Editing a minibinder against a Stenotrophomonas RelE/ParE family toxin

Target, a type II toxin-antitoxin system toxin: MKNTDDSSKRKTKTKTAGNKKTQERTKPSPRTVVIDKKVHKDLEKLPEWARDVFLGDLELISIGERPFSDEEPLFSAGDGVMELKVQGRPAYRCMYHLNSPGKVMVLHATAKTTQGQDKKLVATTKARLKSLK

Starting 88-residue binder: MDIEEYYEEIIQLLKKLANESPEGREEAEKAIKKVEKFKEFKNEEDVRELVRVIRKLMRKFQKNPEAIKLLIELIRILKDMLRYFDEQ

This is the structural model for those sequences.
């Protein structure tokens, strides 16, 4: 929970020694959310409410704000890959990547029915990350 | 689209959310009052403050697909406003 500070730096004045921020913009310009055909198919398999929550999360991320859902790095799928987490039975996951300037690249979304499915989720995400070249 | 047009559209969508989604009506009405207090969005931070309110509304409405669609539409309008401020 550490980012109460929000949230993204809500208490913006605490960092600047001497108020050296001559530029008023500390957040990046909005990004384009990129969802290709394979990822669209992934999202369509989710219940509508979970898909919509992830879409809202991705729009928030695209403007430099925290998503509604919890998230963690997914290092095993690649540097910079993040995993959005929606709780439930089953739980749901959506992976994205920010290393492409100006874009939020959505890589994969899936239900997670067992803990053992992390391997398949990671393998799919990793393969799609590689195909972004 | 000019700033006043964005303002009116935001109010309209929040009223629709309040009217169609009883489970979060009180929170949607609070969001309307906050937007009305702005009178206008003067800068990027005003827009981002409302984005954070919308993010909190997602918790109230997370199992209501119609409400979530409205909240996403609101975020997209606010995103367009952020682009407007980038281009000024």
């Amino acid at each position: 929970m550490k980012n109460t500070d929000d949230s993204s730096k809500r208490k913006t004045k605490t960092k600047t020694a001497g108020n050296k921020k001559t530029q008023e913009r500390t957040k990046p310009s909005p990004r384009t959310v990129v969802i290709d055909k394979k990822v669209h198919k992934d999202l369509e398999k989710l219940p509508e409410w979970a898909r919509d929550v992830f879409l809202g999360d991705l729009e928030l991320i695209s403007i430099g704000e925290r998503p509604f859902s919890d998230e963690e790095p997914l290092f095993s799928a690649g540097d910079g890959v993040m995993e959005l987490k929606v709780q439930g039975r089953p739980a749901y996951r959506c992976m994205y990547h920010l290393n492409s300037p100006g874009k939020v690249m959505v890589l994969h979304a899936t239900a997670k029915t067992t803990q053992g499915q992390d391997k398949k989720l990671v393998a799919t995400t990793k393969a799609r990350l590689k195909s972004l070249k | 689209m000019d700033i006043e047009e964005y303002y009116e559209e935001i109010i309209q969508l929040l009223k629709k959310l309040a009217n169609e989604s009883p489970e979060g009506r009180e929170e949607a009405e609070k969001a309307i009052k906050k937007v009305e207090k702005f009178k206008e969005f003067k800068n990027e931070e005003d827009v981002r403050e409302l984005v954070r309110v919308i993010r909190k509304l997602m918790r109230k409405f997370q199992k209501n697909p119609e409400a979530i669609k409205l909240l996403i539409e609101l975020i997209r309008i606010l995103k367009d406003m952020l682009r407007y401020f980038d281009e000024q």

The binder's third and fourth helices lie against a target helix running from Glu48 to Ile63, flanked by target loops around Pro30 and Phe68. The site mixes exposed hydrophobic side chains with acidic ones. All structures and binding effects here are computed, not measured. Each mutant is compared with the template, meaning the best design so far. From here on, residues belong to the binder unless marked as the target's.

The first mutant, R55L with P65I, is predicted to destabilize the complex strongly. Arg55 lies against target Leu60, Arg66 and Phe68 and hydrogen-bonds to the target backbone at Arg66. Leucine, shorter and nonpolar, keeps only target Phe68. Ile65 meets target Trp49 just as proline does, so position 55 is the likelier cause.

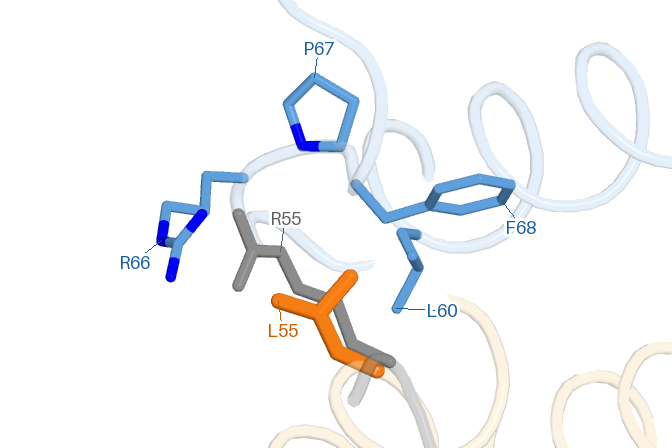
R55L near target Leu60, Arg66 and Phe68, with the old side chain gray, the new one orange and target residues blue. These views use one predicted model apiece and draw its polar contacts as dashes; only those that persist from model to model count as bonds in the text.

R52Y with D86L leaves predicted stability about the same. Tyr52 gives up the salt bridge to target Glu65, while Leu86 trades a hydrogen bond to target Ser29 for packing against target Ser29 and Pro30. Neither polar link seems essential.

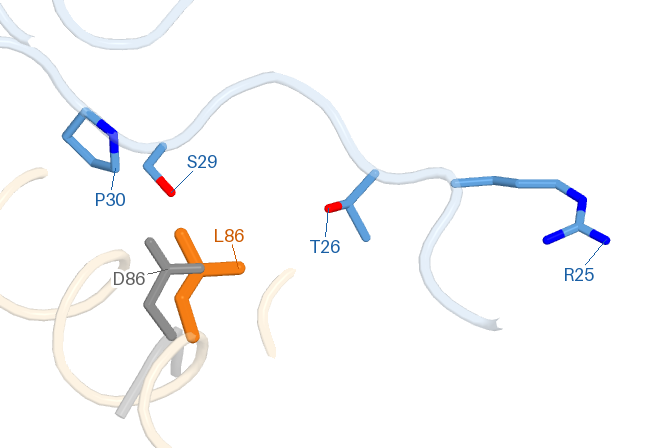
D86L beside target Ser29 and Pro30.

L82N with F85S also makes little predicted difference. Position 82 moves from target Ile63 to target Pro30, and Leu78 picks up Ile63, perhaps compensating. Position 85 has no lasting target contact in either form.

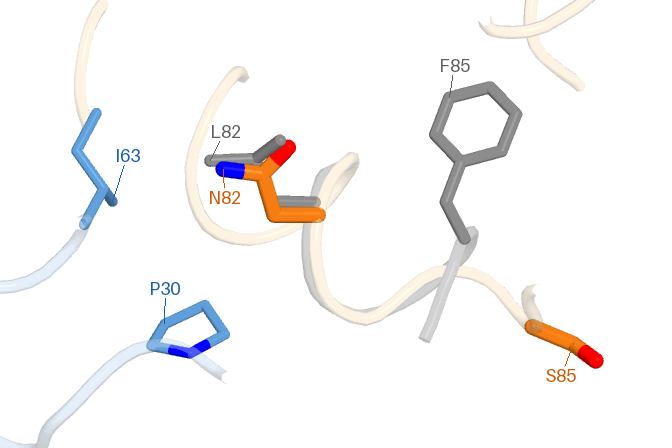
L82N and F85S with target Pro30 and Ile63.

K63R with D86E is predicted to stabilize the complex and becomes the template. Arg63 reaches target Trp49, which the lysine does not, and a flat guanidinium group suits an aromatic ring. Glu86 keeps the hydrogen bond to target Ser29 with a longer side chain. Either edit could be responsible.

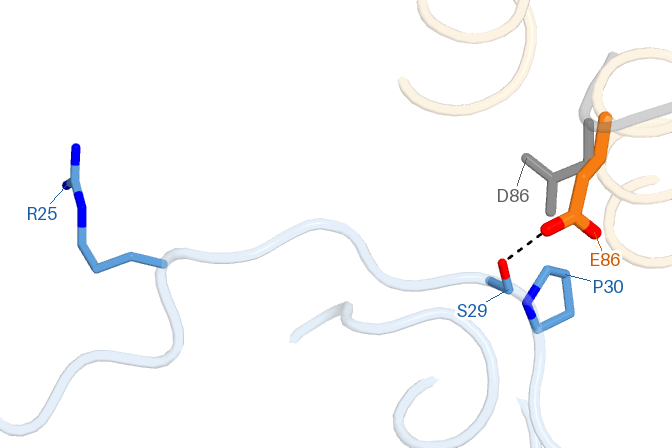
D86E near target Arg25, Ser29 and Pro30.

E44G with R76H is predicted to destabilize the complex sharply. His76 still touches target Glu59 but loses the salt bridge. Gly44 gives up a faint contact with target Lys27, and Arg63 leaves target Trp49. Glycine may also weaken the third helix, so the lost bridge need not be the cause.

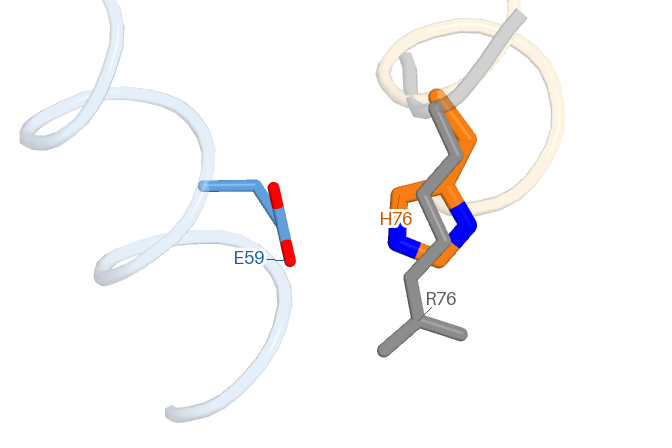
R76H next to target Glu59.

For E45D with I68M, the prediction is a more stable complex, and both edits join the template. Asp45 forms a salt bridge with target Lys27 that glutamate does not make. The flexible Met68 stays against target Asp52 and extends to target Phe68, while Arg55 gains a backbone hydrogen bond at target Pro67. Both edits may contribute.

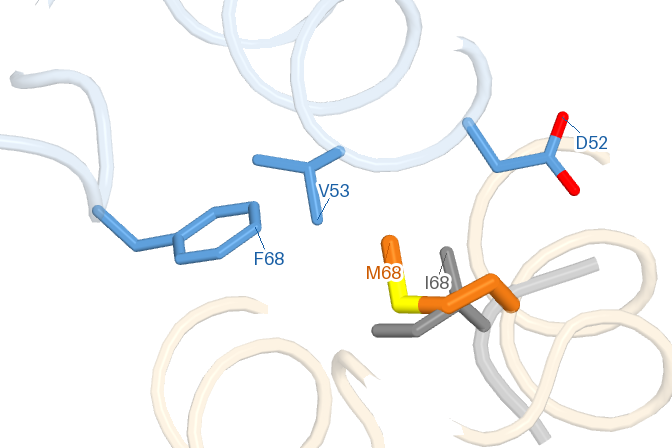
I68M among target Asp52, Val53 and Phe68.

R55I with I75M is predicted to destabilize the complex considerably. Ile55 touches target Leu60 and Glu65 but loses target Phe68 and the backbone hydrogen bonds, which its side chain cannot donate. Met75 shifts from target Glu59 and Leu60 to target Ile63. Suspicion again falls on losing Arg55, though the edit is not isolated.

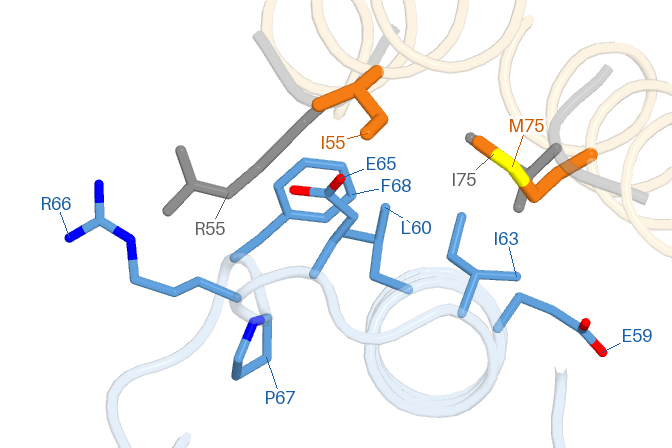
R55I and I75M along target Glu59, Leu60, Ile63 and Phe68.

With R83E and E86A, predicted stability hardly moves. Glu83 rests against target Pro30 as arginine does, suggesting that charge matters little there. Ala86 loses the hydrogen bond to target Ser29, which again looks dispensable.

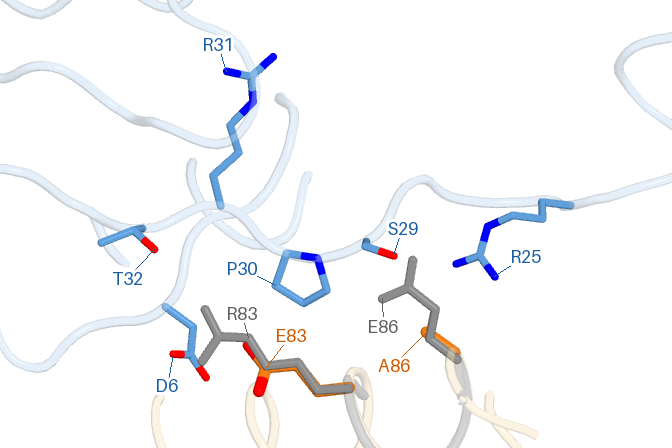
R83E and E86A near target Arg25, Ser29 and Pro30.

V51A with L82I is predicted to stabilize the complex, giving a new template. Valine sits against target Ile63 and Glu65, whereas alanine only grazes them. Ile82 keeps target Ile63 and adds target Pro30. Arg48 also gains target Pro28, Arg55 packs against target Pro67 instead of hydrogen-bonding to it, and Met58 gains target Val53. The smaller residue at 51 may let the helix settle better, but the credit cannot be divided.

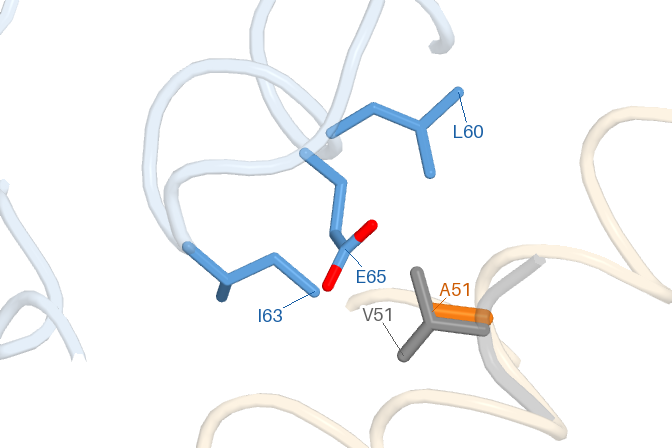
V51A near target Leu60, Ile63 and Glu65, with the old binder laid onto the new pose.

R63V with R76K is predicted to be roughly neutral. Val63 only brushes target Trp49, and Lys76 touches target Glu59 without a salt bridge. Neither arginine appears necessary in this template.

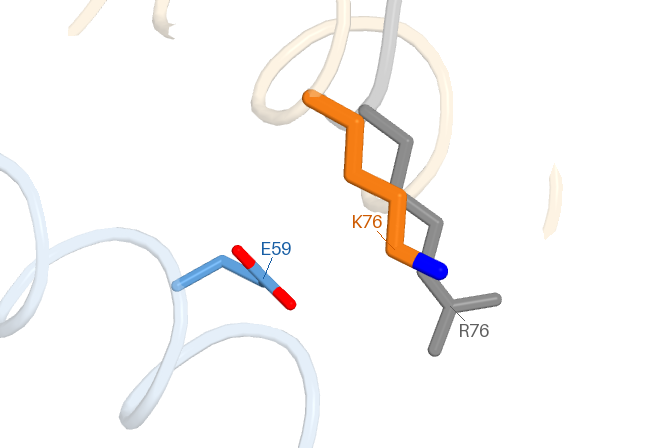
R76K beside target Glu59.

R48Y with I75V likewise leaves predicted stability unchanged. Tyr48 keeps target Lys27 but loses the salt bridge to target Glu65 and backbone hydrogen bonds at target Pro28 and Ile63. Removing a positive charge near target Arg25 may offset that. Val75 still covers target Glu59 and Leu60, exchanging target Gly56 for Ile63.

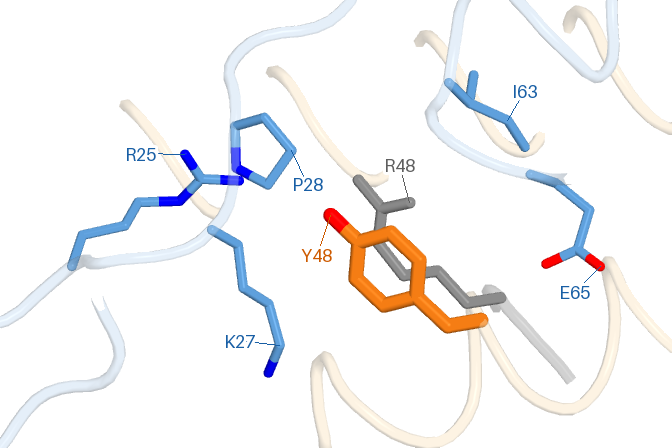
R48Y among target Arg25, Lys27, Pro28, Ile63 and Glu65.

A51K with E86D is predicted to destabilize the complex greatly. Lys51 gains a salt bridge to target Glu65 and a backbone hydrogen bond at target Ile63, but Glu44 and Asp45 lose target Lys27, and Arg48 loses its bond to target Pro28. Asp86 drops glutamate's links to target Arg25 and Ser29. Since position 86 has been tolerant, the long lysine plausibly disturbs its neighbors more than its own contacts repay.

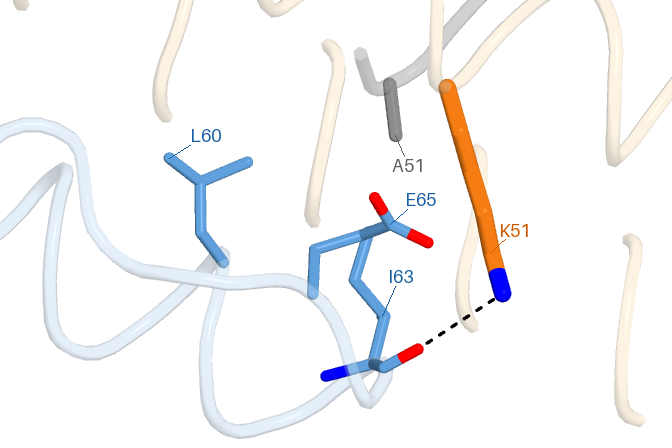
A51K against target Leu60, Ile63 and Glu65.

For R55Y with I82Y, the prediction is a much less stable complex. The binder shifts on the target. Tyr55 hydrogen-bonds to target Asp57 and the backbone of target Phe68 instead of Arg66, Tyr82 leaves target Pro30 and Ile63 for Phe68, and Glu44 and Asp45 lose target Lys27. One or both rings may be too bulky for the original arrangement.

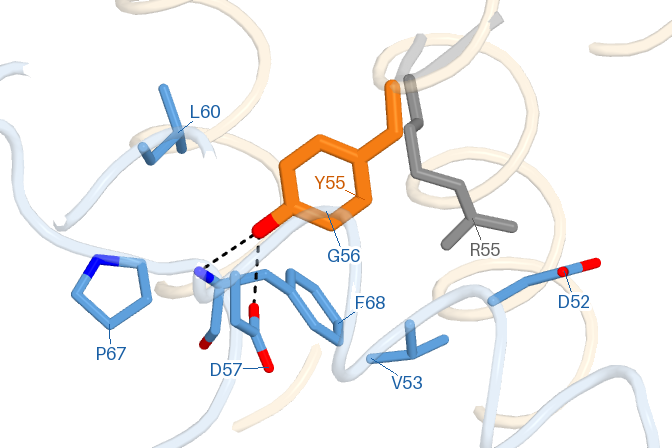
R55Y near target Asp57, Leu60 and Phe68, with the old binder laid onto the new pose.

Q62R with P65E has no clear predicted effect. Arg62 lies against target Phe68 as glutamine does. Glu65 places a negative charge beside target Glu48 without evident cost, perhaps because water screens this edge.

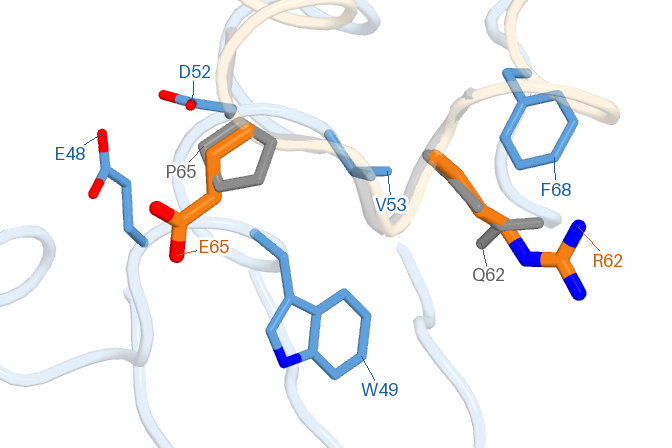
Q62R and P65E near target Glu48, Trp49 and Phe68.

R55Y with K79Y is predicted to destabilize the complex severely, and its binding position is too uncertain to read new contacts from. Besides Arg55, it removes Lys79, which salt-bridges to target Glu59 and hydrogen-bonds to target Ser62 and the backbone of target Arg31.

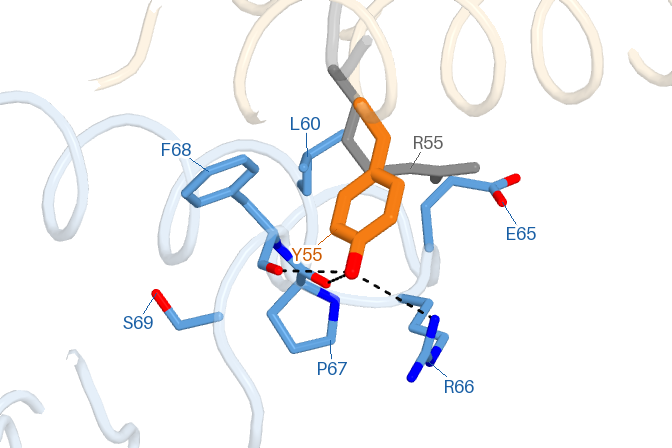
R55Y with target Leu60, Arg66, Pro67 and Phe68.

N43Y with R63I leaves the predicted complex about as stable as before. Position 43 has no lasting target contact either way. Ile63 just skims target Trp49, again suggesting that close contact with this ring is optional.

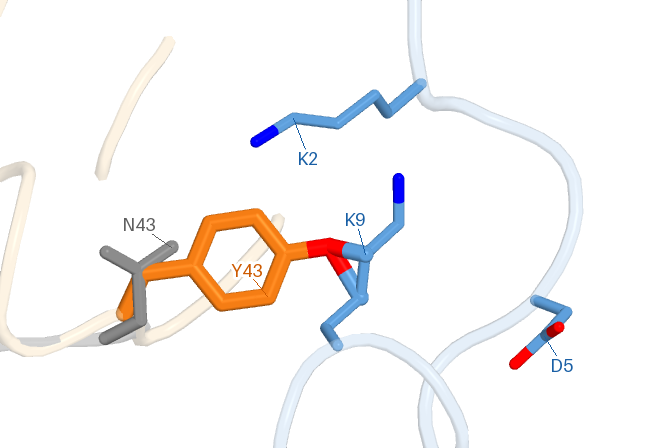
N43Y with target Lys2, Asp5 and Lys9, with the old binder laid onto the new pose.

R48Y with K79Y comes out level with the template in predicted stability. Tyr48 lies against target Lys27 and Glu65. Tyr79 loses the salt bridge to target Glu59 but keeps the backbone bond at target Arg31 and covers target Pro30, Ser62 and Ile63. Its acceptance here points to R55Y as the main problem in their earlier pairing.

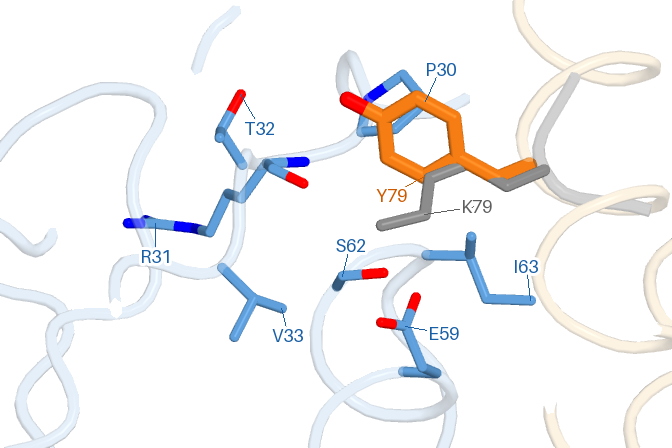
K79Y among target Pro30, Arg31, Glu59, Ser62 and Ile63.

D46G with R48Y is also predicted to change little. Position 46 stays clear of the target. Tyr48 touches target Lys27, Ile63 and Glu65, so packing may be able to replace arginine's polar bonds here.

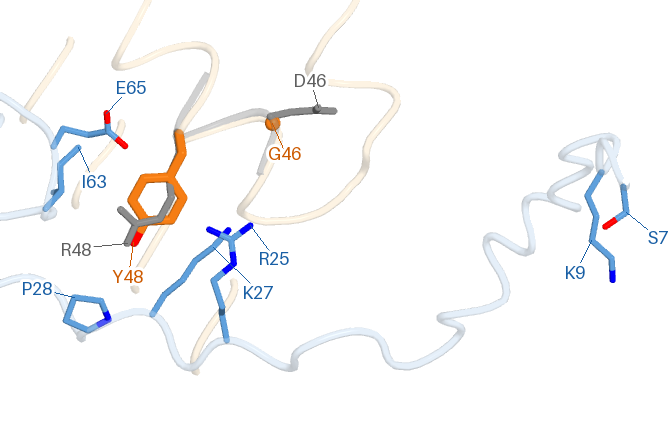
R48Y and D46G with target Lys27, Pro28, Ile63 and Glu65.

I75L with R76I neither stabilizes nor destabilizes the predicted complex appreciably. Leu75 keeps isoleucine's contacts with target Gly56, Glu59 and Leu60. Ile76 touches target Glu59 without any charge, so losing that salt bridge is unlikely by itself to explain the result for E44G with R76H.

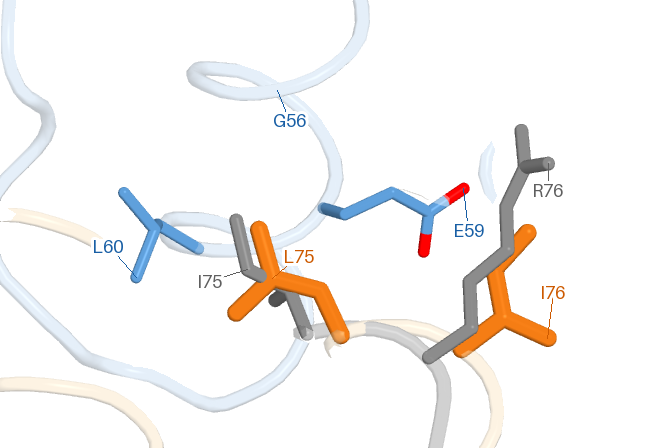
I75L and R76I along target Gly56, Glu59 and Leu60.

The best design overall carries E45D, V51A, K63R, I68M, L82I and D86E. It is predicted to form a far more stable complex than the starting binder, with a confidently modelled interface.

Final binder: MDIEEYYEEIIQLLKKLANESPEGREEAEKAIKKVEKFKEFKNEDDVRELARVIRKLMRKFQRNPEAMKLLIELIRILKDMIRYFEEQ

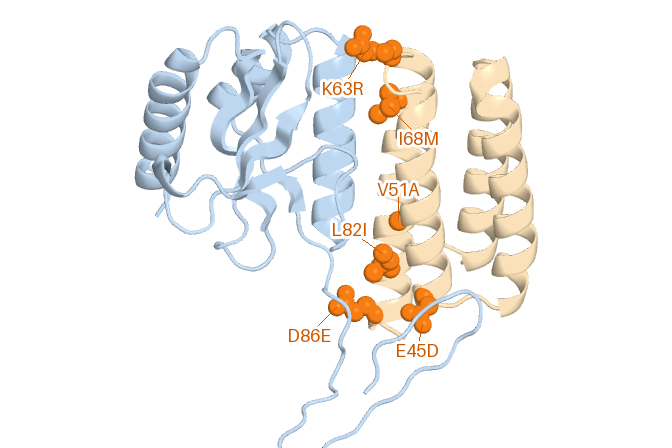
The final complex, with the target pale blue, the binder pale orange and side chains that differ from the start as orange spheres.

Since every edit comes paired with another, the preferences at single positions are inferences. The predictions most clearly favor arginine at 55, long enough to lie across target Leu60 and Phe68 while hydrogen-bonding to the loop backbone. Every mutant with leucine, isoleucine or tyrosine there fares far worse. They also favor a small residue at 51, and acidic residues at 44 and 45 facing target Arg25 and Lys27.

Along the target helix and the neighboring Pro30, the favored design uses hydrophobic side chains: methionine at 68, isoleucine, leucine or valine at 75, and isoleucine at 82. Lys69 pairs with target Glu48 and Asp52, and Met58 and Arg59 meet target Phe68, though none of these is varied. Position 79 accepts lysine or tyrosine, both reaching the target backbone at Arg31, while 48, 52, 63, 83 and 86 tolerate quite different chemistry.

The predictions argue against replacing Arg55, crowding position 51, or combining glycine at 44 with histidine at 76. They also warn against adding a salt bridge at the expense of the contacts around it.